The target was a DUF5615 family PIN-like protein from Thermomicrobium sp., possibly represented here by a single domain. Its site comprised helical surfaces and the loop between them, with a hydrophobic center and charged edges.

Target sequence: MQRTAGSPHVLAFLRDESAPKPLADWLERRGHRVVSLTELLPPGSPDDAVVAVAAREALIVLTCDQHFRDRQRHQHVAFLVLDIRPPQELIAIMERVVELIEAHSSWCQRNDHPFRATLTRNKYTVCR

Starting binder, a nanobody: EVQLVESGGGLVQAGGSLRLSCVASGITLSTLANAWYRQPPGNERDWVATITRTNPAYADSVKGRFTVSRDNAKNTLYLQMNSLEPEDTATYYCWDSTAEIWGQGTLVTVSS

This is the structural model for those sequences.
Amino acid sequence: MQRTAGSPHVLAFLRDESAPKPLADWLERRGHRVVSLTELLPPGSPDDAVVAVAAREALIVLTCDQHFRDRQRHQHVAFLVLDIRPPQELIAIMERVVELIEAHSSWCQRNDHPFRATLTRNKYTVCR
Amino acid sequence: EVQLVESGGGLVQAGGSLRLSCVASGITLSTLANAWYRQPPGNERDWVATITRTNPAYADSVKGRFTVSRDNAKNTLYLQMNSLEPEDTATYYCWDSTAEIWGQGTLVTVSS
Repeated sequence: MQRTAGSPHVLAFLRDESAPKPLADWLERRGHRVVSLTELLPPGSPDDAVVAVAAREALIVLTCDQHFRDRQRHQHVAFLVLDIRPPQELIAIMERVVELIEAHSSWCQRNDHPFRATLTRNKYTVCR
Repeated sequence: EVQLVESGGGLVQAGGSLRLSCVASGITLSTLANAWYRQPPGNERDWVATITRTNPAYADSVKGRFTVSRDNAKNTLYLQMNSLEPEDTATYYCWDSTAEIWGQGTLVTVSS
């Protein structure tokens, strides 16, 4: 068992416009990495571009857009899909489950599995 | 003025090759991200390829046939297009993430 002293798992997200900025700011203040979509792709880029770039950059797509769950097109996509909610509600939900998300992401990395999950109706669900 | 200028388009037979160039002037090309998009006649602009600081990413339809690269010394982004098909007919545009601008496009026509 490898140990890295004082280094908790750091999440790395690619955020589209549907995931609110205050949530991204909250994640960054907690020490996680959040890349805005427009840093890597033009505005309005198709889902194919977003998924491909996220895969090459090892980023988890952070979005409220449910169609990112469509695995017939994107077999290797990593995602965290949220409900559309006021940003403060999303942050409150995230505060309750972020340690589960961090542990789940660490497990995915160790086992070479894409991170796939939803956070809807106050429920964190691991997706296949 | 700040601009990106694409060149290298033209008429080519199916199975042929073309190399597109995108020269930046008034700015240095981003070292963060650059992209190629294409707009087929009568259709919306489609993603082709993105190059970041790490590895490039490609649309499934061009994977294995197209290669994006960047030459920082020449301030130029390239798209090498091999095994061209009629479905590749489009106006090709380059994009720079830092300046958040597009080029004006270069037309590629692939005949049967």

Residues were numbered sequentially along each chain, without an antibody numbering scheme. The target's Leu40, Leu41, Pro42, Ala52 and Val53 formed the center of the site, flanked by Thr38 and Glu39 on one side and Arg56 and Glu57 on the other. The nanobody met this surface with its three binding loops, CDR1 to CDR3, and with framework residues Tyr37, Trp47 and Trp102.

All structures and outcomes were computer predictions, judged at the interface, and none was measured. Each design was built on, and compared with, the best one so far, called the baseline.

The first edit, A57W, enlarged a CDR2 alanine that rested against the target's Ala52 and Val53. It was predicted to be strongly deleterious. No reliable binding pose emerged, probably because the bulky indole could not fit so close to the target helix.

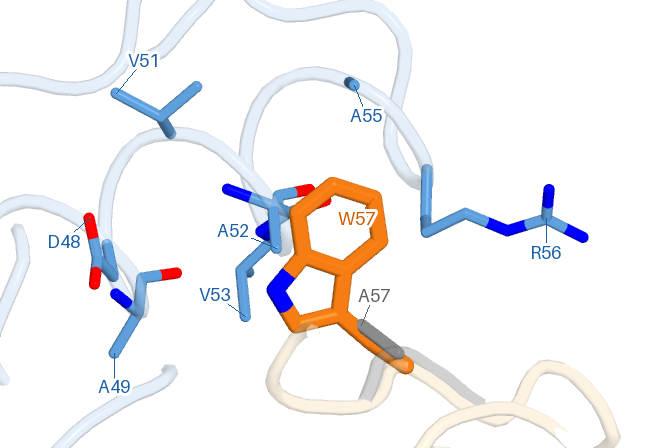
A57W overlaid on the baseline pose, with the old side chain in gray, the new one in orange and target residues, including Ala52, Val53 and Arg56, in blue. Throughout, dashed lines are the polar contacts of just the one model drawn; some don't hold up in repeat predictions, and the text doesn't count them.

T50G removed the side chain of a CDR2 threonine that contacted the target's Leu41 and Val53. The result was a large predicted loss, and the complex could not be modelled with confidence. Glycine may have left a cavity over the hydrophobic center while also loosening the backbone.

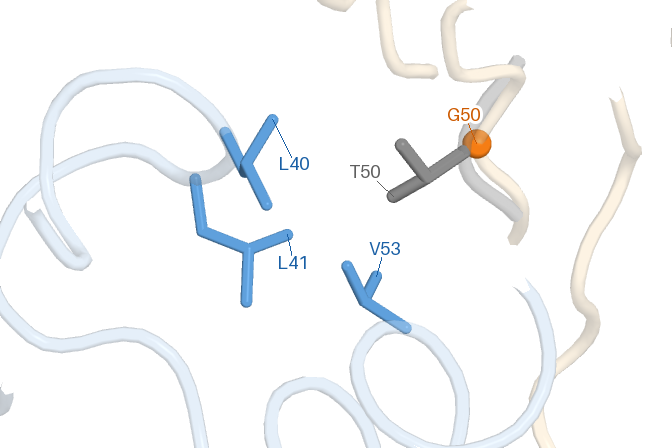
T50G beside target residues Leu40, Leu41 and Val53.

A57G took away the methyl group with which the binder's Ala57 touched the target's Ala52 and Val53. This design was a far poorer predicted binder and had no dependable pose. Together with the tryptophan result, it suggested that position 57 needed some nonpolar bulk but had limited room.

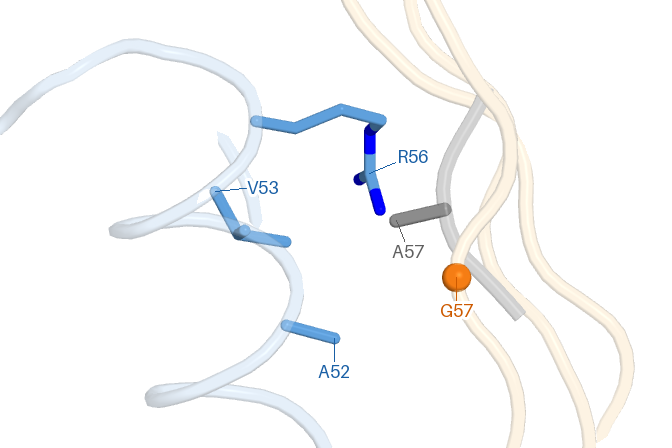
A57G beside target residues Ala52, Val53 and Arg56.

The next design combined A33F in CDR1 with W95S in CDR3. Ala33 had touched the target's Leu40, while Trp95 had covered its Leu40, Leu41 and Pro42. The pair was predicted to be severely damaging, leaving no credible complex. Phenylalanine could have crowded Leu40, and serine could have uncovered the hydrophobic patch, but the two effects could not be separated.

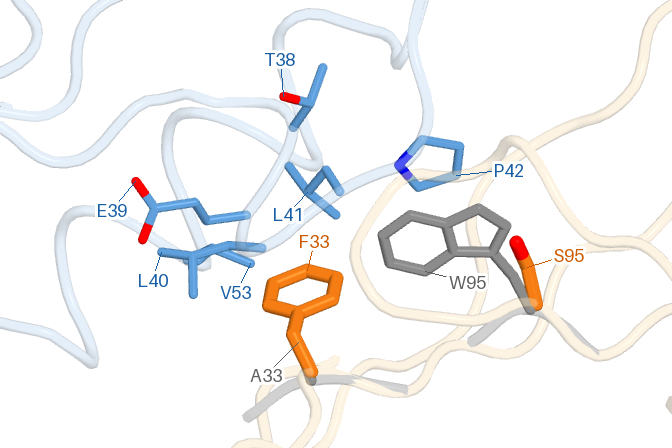
A33F and W95S overlaid on the baseline pose near target residues Leu40, Leu41 and Pro42.

S97K placed a lysine in CDR3, where serine had only grazed the target's Thr38 and Glu39. A large predicted loss followed, with no trustworthy pose. Although a positive charge might seem suited to a neighboring glutamate, the position may have lacked space for a long side chain.

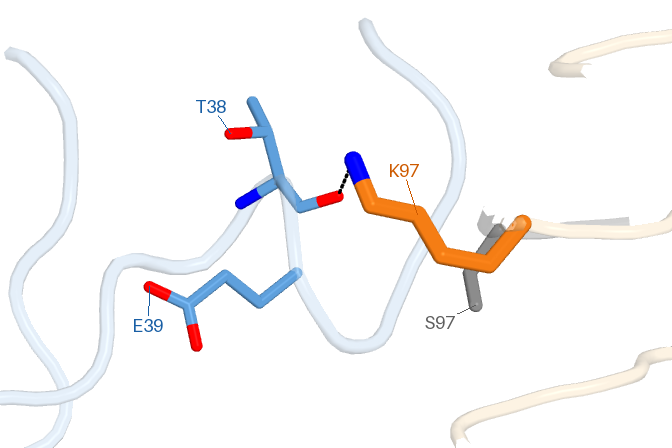
S97K beside target residues Thr38 and Glu39.

T50Q exchanged the binder threonine lying against the target's Leu41 and Val53 for glutamine. This edit was predicted to be highly deleterious, and the binder's placement became uncertain. A longer side chain ending in a polar amide probably matched this nonpolar surface less well than compact, branched threonine.

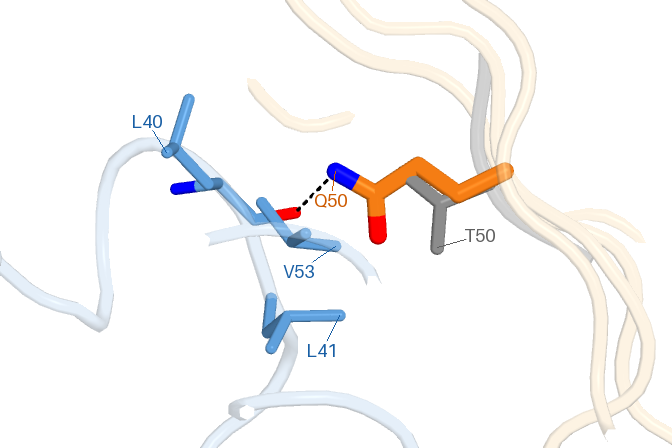
T50Q beside target residues Leu40, Leu41 and Val53.

T54L and E100K were then made together. Thr54 in CDR2 had formed a hydrogen bond with the target's Glu57, whereas Glu100 in CDR3 had made no consistent contact. The combination was predicted to be beneficial, and both edits entered the baseline. Leu54 only brushed Glu57, but Lys100 formed a hydrogen bond to the target backbone at Thr38, and the binder's Asn55 gained one to the target backbone at Arg56. These bonds may have outweighed the one lost, although neither edit could be credited alone.

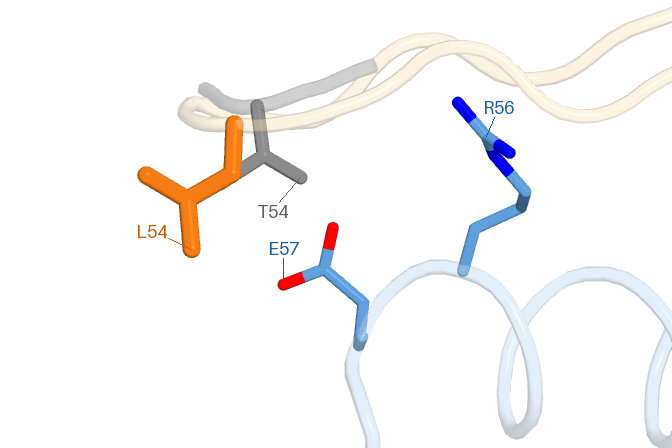
T54L beside target residues Arg56 and Glu57.

T52H and N55Q altered two CDR2 residues. Thr52 had rested on the target's Glu57 and hydrogen-bonded to it, while Asn55 had lain against the target's Arg56 and bonded to its backbone. The design was a poorer predicted binder. His52 kept the bond to Glu57 and reached the target's Leu40, but Gln55 lost the backbone bond. Elsewhere, the binder's Ser97 gained contact with the target's Glu39, while its Leu32 lost the target's Glu39 and Leu40, and its Ala57 lost Val53. The larger side chains may have shifted the binder on the site.

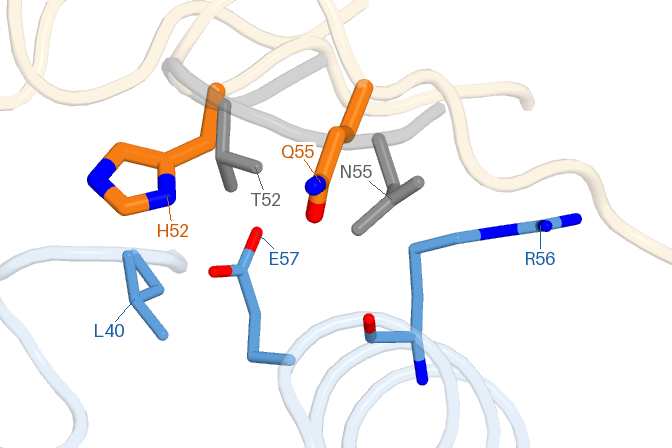
T52H and N55Q beside target residues Leu40, Arg56 and Glu57.

A33D and W95F changed the binder alanine on the target's Leu40 and the tryptophan spanning Leu40 to Pro42. Together they were predicted to be very damaging, and no convincing pose was found. Burying an aspartate against leucine is generally costly, and phenylalanine offers less surface than tryptophan, so either edit could have been responsible.

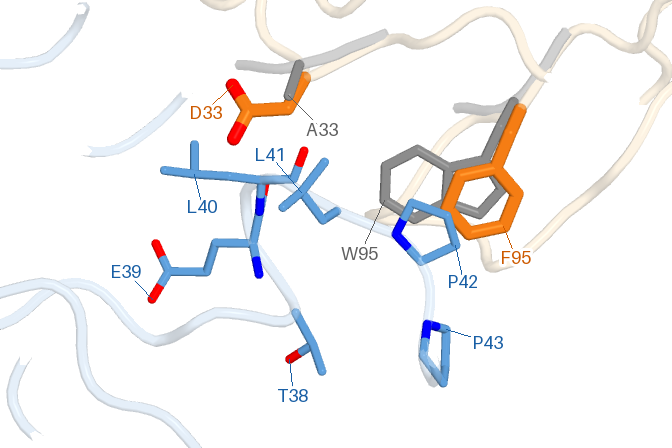
A33D and W95F overlaid on the baseline pose near target residues Leu40, Leu41 and Pro42.

L32R and N55R introduced two arginines. Leu32 in CDR1 had contacted the target's Glu39 and Leu40, and Asn55 had held its bond to the target backbone at Arg56. The pair was predicted to be neutral, so the baseline was kept. Arg32 formed a salt bridge with Glu39, whereas Arg55 lost the bond and brought its positive charge close to Arg56. Favorable and unfavorable changes may have cancelled.

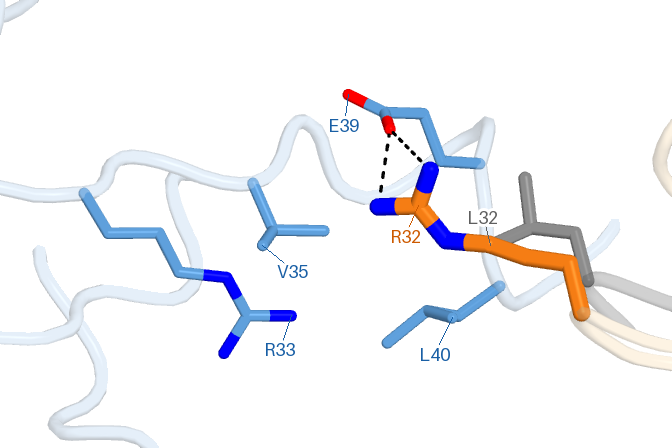
L32R beside target residues Glu39 and Leu40.

N55D and K100H replaced the binder residues that bonded to the target backbone at Arg56 and Thr38, respectively. The outcome was a predicted loss. Asp55 scarcely reached Arg56 despite their opposite charges, and His100 lay against Thr38 without a hydrogen bond. Loss of the two bonds was a plausible cause, though their shares were unknown.

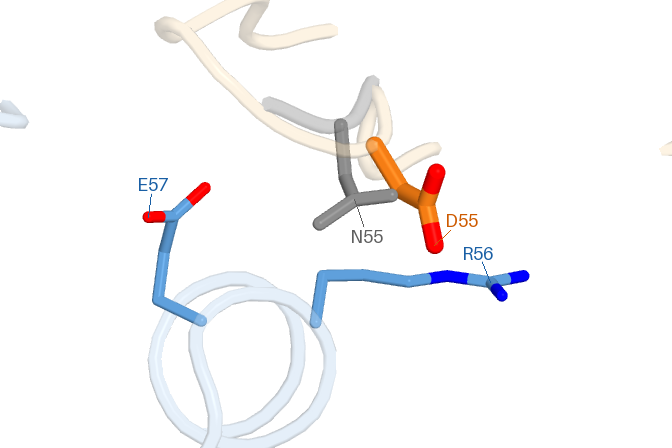
N55D beside target residues Arg56 and Glu57.

T52I substituted isoleucine for the CDR2 threonine that touched and hydrogen-bonded to the target's Glu57. It was predicted to be advantageous and joined the baseline. Ile52 contacted the target's Leu40, Val53 and Glu57. The threonine's hydrogen bond disappeared, as did the bond from the binder's Asn55 and the contact between its Ala57 and Val53. Isoleucine branches at the same carbon as threonine, so it probably preserved the local fit while covering enough hydrophobic surface to repay these losses.

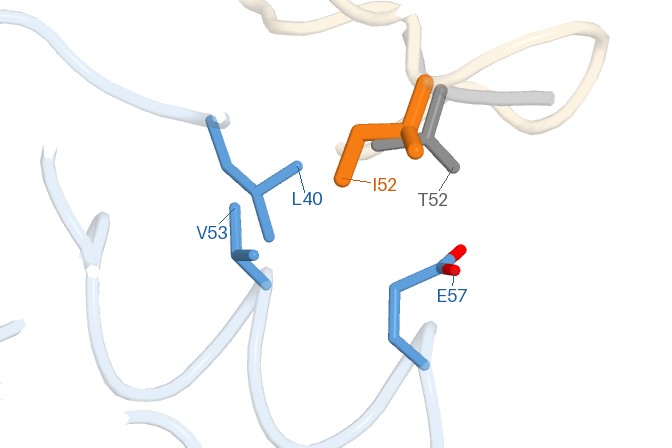
T52I beside target residues Leu40, Val53 and Glu57.

A33P and I52N changed two binder residues that shared the target's Leu40, with Ile52 also touching Val53 and Glu57. The design was a much poorer predicted binder, with no reliable pose. Proline may have distorted CDR1, and asparagine may have placed a polar group where nonpolar contact was useful.

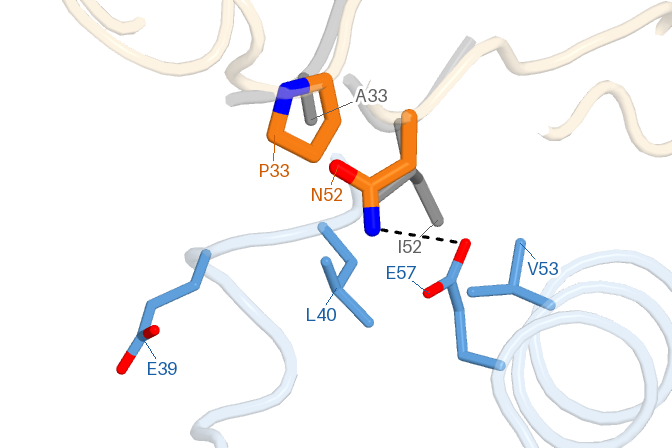
A33P and I52N beside target residues Leu40, Val53 and Glu57.

L32N was paired with S97E. In this baseline, Leu32 lay against the target's Glu39 and Leu40, and Ser97 hydrogen-bonded to the backbone of Glu39. The edits were predicted to be strongly deleterious, and the binding arrangement was unresolved. Glutamate at position 97 would have added both bulk and a like charge beside Glu39, a possible cause, although a contribution from Asn32 could not be excluded.

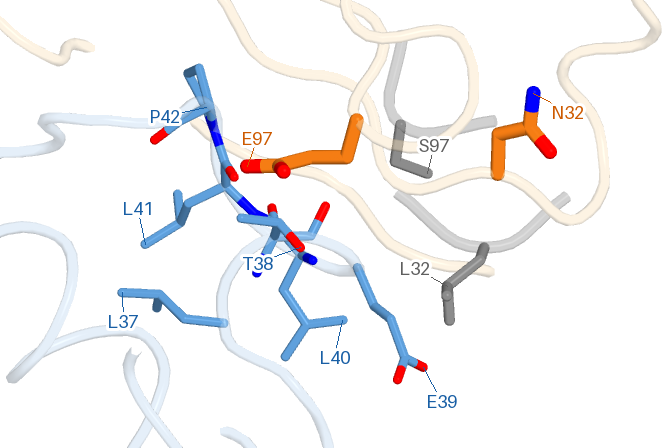
L32N and S97E overlaid on the baseline pose near target residues Thr38, Glu39 and Leu40.

L32F and I52L were both exchanges between hydrophobic residues. Leu32 had touched the target's Glu39 and Leu40, and Ile52 its Leu40, Val53 and Glu57. The predicted loss was large. Both new residues retained the same partners, so the contacts did not explain the result. The broader ring or the altered branching may have fitted less closely.

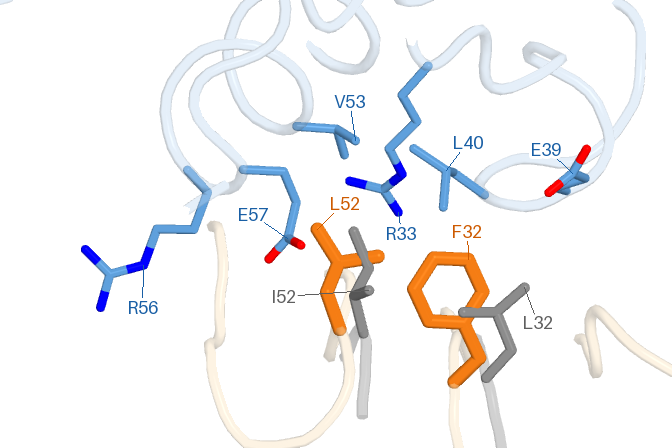
L32F and I52L beside target residues Glu39, Leu40, Val53 and Glu57.

N55K and A57V altered CDR2 where Asn55 now simply rested on the target's Arg56 and Ala57 on its Ala52. This design was a better predicted binder, and both edits were carried into the baseline. Lys55 stayed against Arg56, while Val57 contacted both Ala52 and Arg56. Valine may have filled spare room without the crowding suspected for tryptophan, and lysine's flexible chain may have held its charge away from the arginine. Neither edit was tested alone.

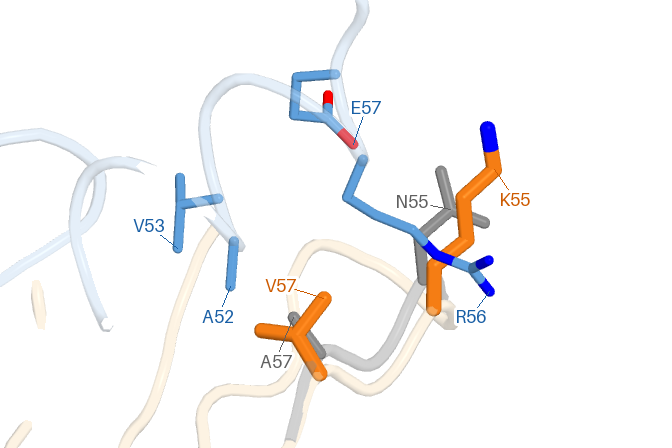
N55K and A57V beside target residues Ala52, Val53 and Arg56.

P56E and S97R replaced a CDR2 proline that only skimmed the target's Arg56 and the CDR3 serine bonded to the target backbone at Glu39. They were predicted to be severely damaging. Glu56 hydrogen-bonded to Arg56 through its own backbone, and Arg97 kept the bond to Glu39 while resting against that residue, but the binder's Lys100 lost its bond to the target's Thr38. Arginine may have disturbed CDR3, or removing proline may have loosened CDR2.

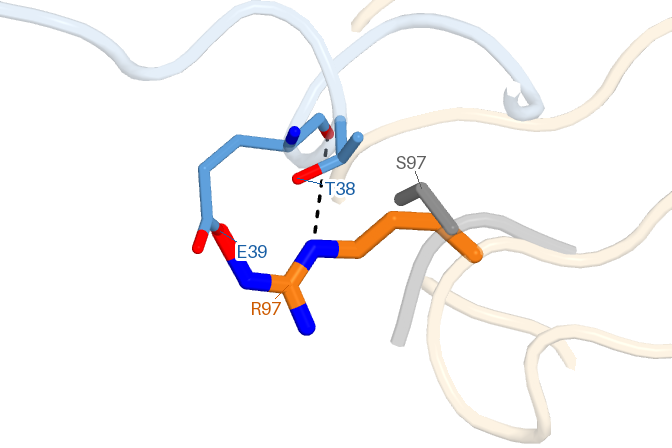
S97R beside target residues Thr38 and Glu39.

L32R was also made alone, replacing the CDR1 leucine on the target's Glu39 and Leu40. It was predicted to be tolerated, with no clear gain, and was not retained. This time Arg32 made no lasting target contact. Neither the leucine's contacts nor the salt bridge seen earlier therefore appeared essential.

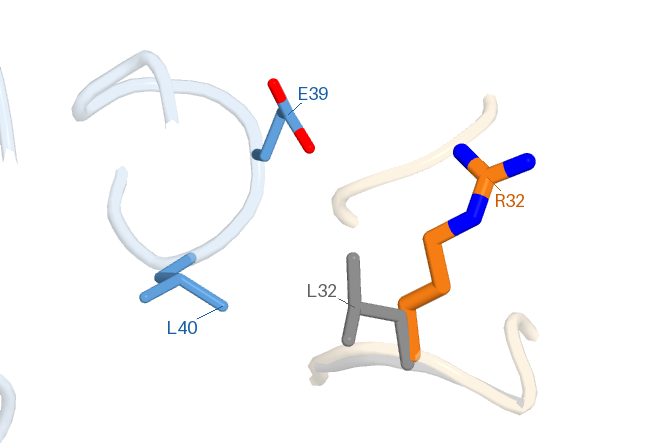
L32R beside target residues Glu39 and Leu40.

A33G and K100Y removed the binder methyl group on the target's Leu40 and replaced the lysine bonded to the target backbone at Thr38. The pair produced a large predicted loss. Gly33 made only faint contact with the target's Glu39 and Leu40, although Tyr100 touched and hydrogen-bonded to Thr38, and the binder's Ser97 settled against Glu39. Added contact at the edge may have failed to offset a gap at the center, but the tyrosine could also have contributed.

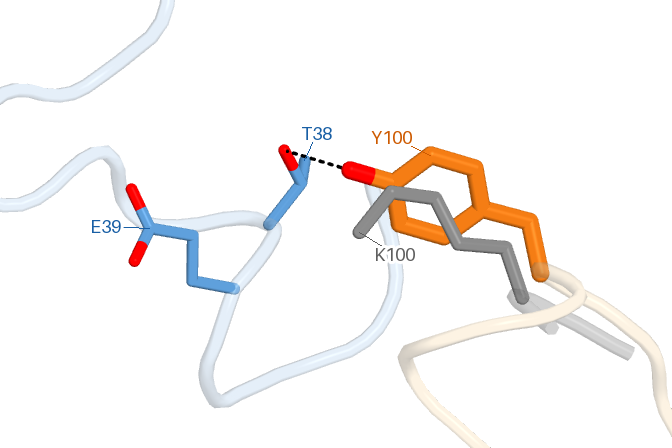
K100Y beside target residues Thr38 and Glu39.

The best design overall carried T52I, T54L, N55K, A57V and E100K. It was a far better predicted binder than the starting nanobody, and its interface was modelled with confidence.

Final sequence: EVQLVESGGGLVQAGGSLRLSCVASGITLSTLANAWYRQPPGNERDWVATIIRLKPVYADSVKGRFTVSRDNAKNTLYLQMNSLEPEDTATYYCWDSTAKIWGQGTLVTVSS

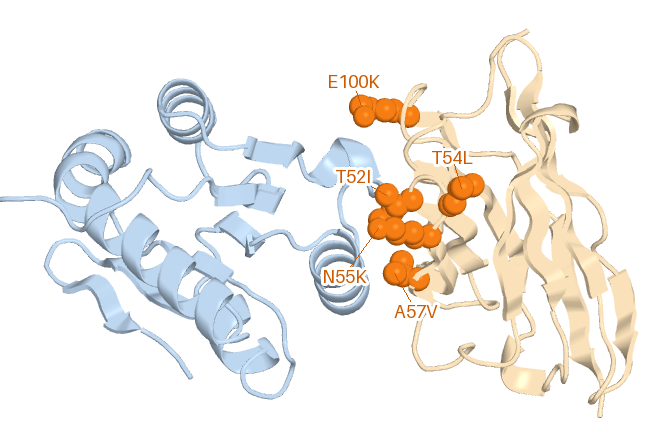
The final complex, with the target in pale blue, the binder in pale orange and the side chains that differ from the start as orange spheres.

The predictions favored a binder that closely covered the target's hydrophobic center. The binder's Ala33 sat on Leu40, its Thr50 on Leu41 and Val53, and its Trp95 across Leu40 to Pro42, suggesting a need for a small, a compact branched and a large aromatic side chain, respectively. Every design that changed one of these was a large predicted loss, though only position 50 was edited alone. The framework aromatics, never varied, completed this surface: Tyr37 and Trp102 met the target's Pro42, Tyr37 bonded to its Ser45, and Trp47 covered its Pro46, Asp48, Ala49 and Ala52.

Around this center, the predictions favored isoleucine at binder position 52 and, within paired edits, valine at 57 with lysine at 55, and leucine at 54 with lysine at 100. Lys100 and the small Ser97 supplied hydrogen bonds to the target backbone at Thr38 and Glu39, while position 32 accepted leucine or arginine. The predictions argued against glycine at closely packed positions, tryptophan at 57, long side chains at 97, and added charges or amides facing the hydrophobic center. Placing an opposite charge near a charged target residue was not enough to secure a predicted gain.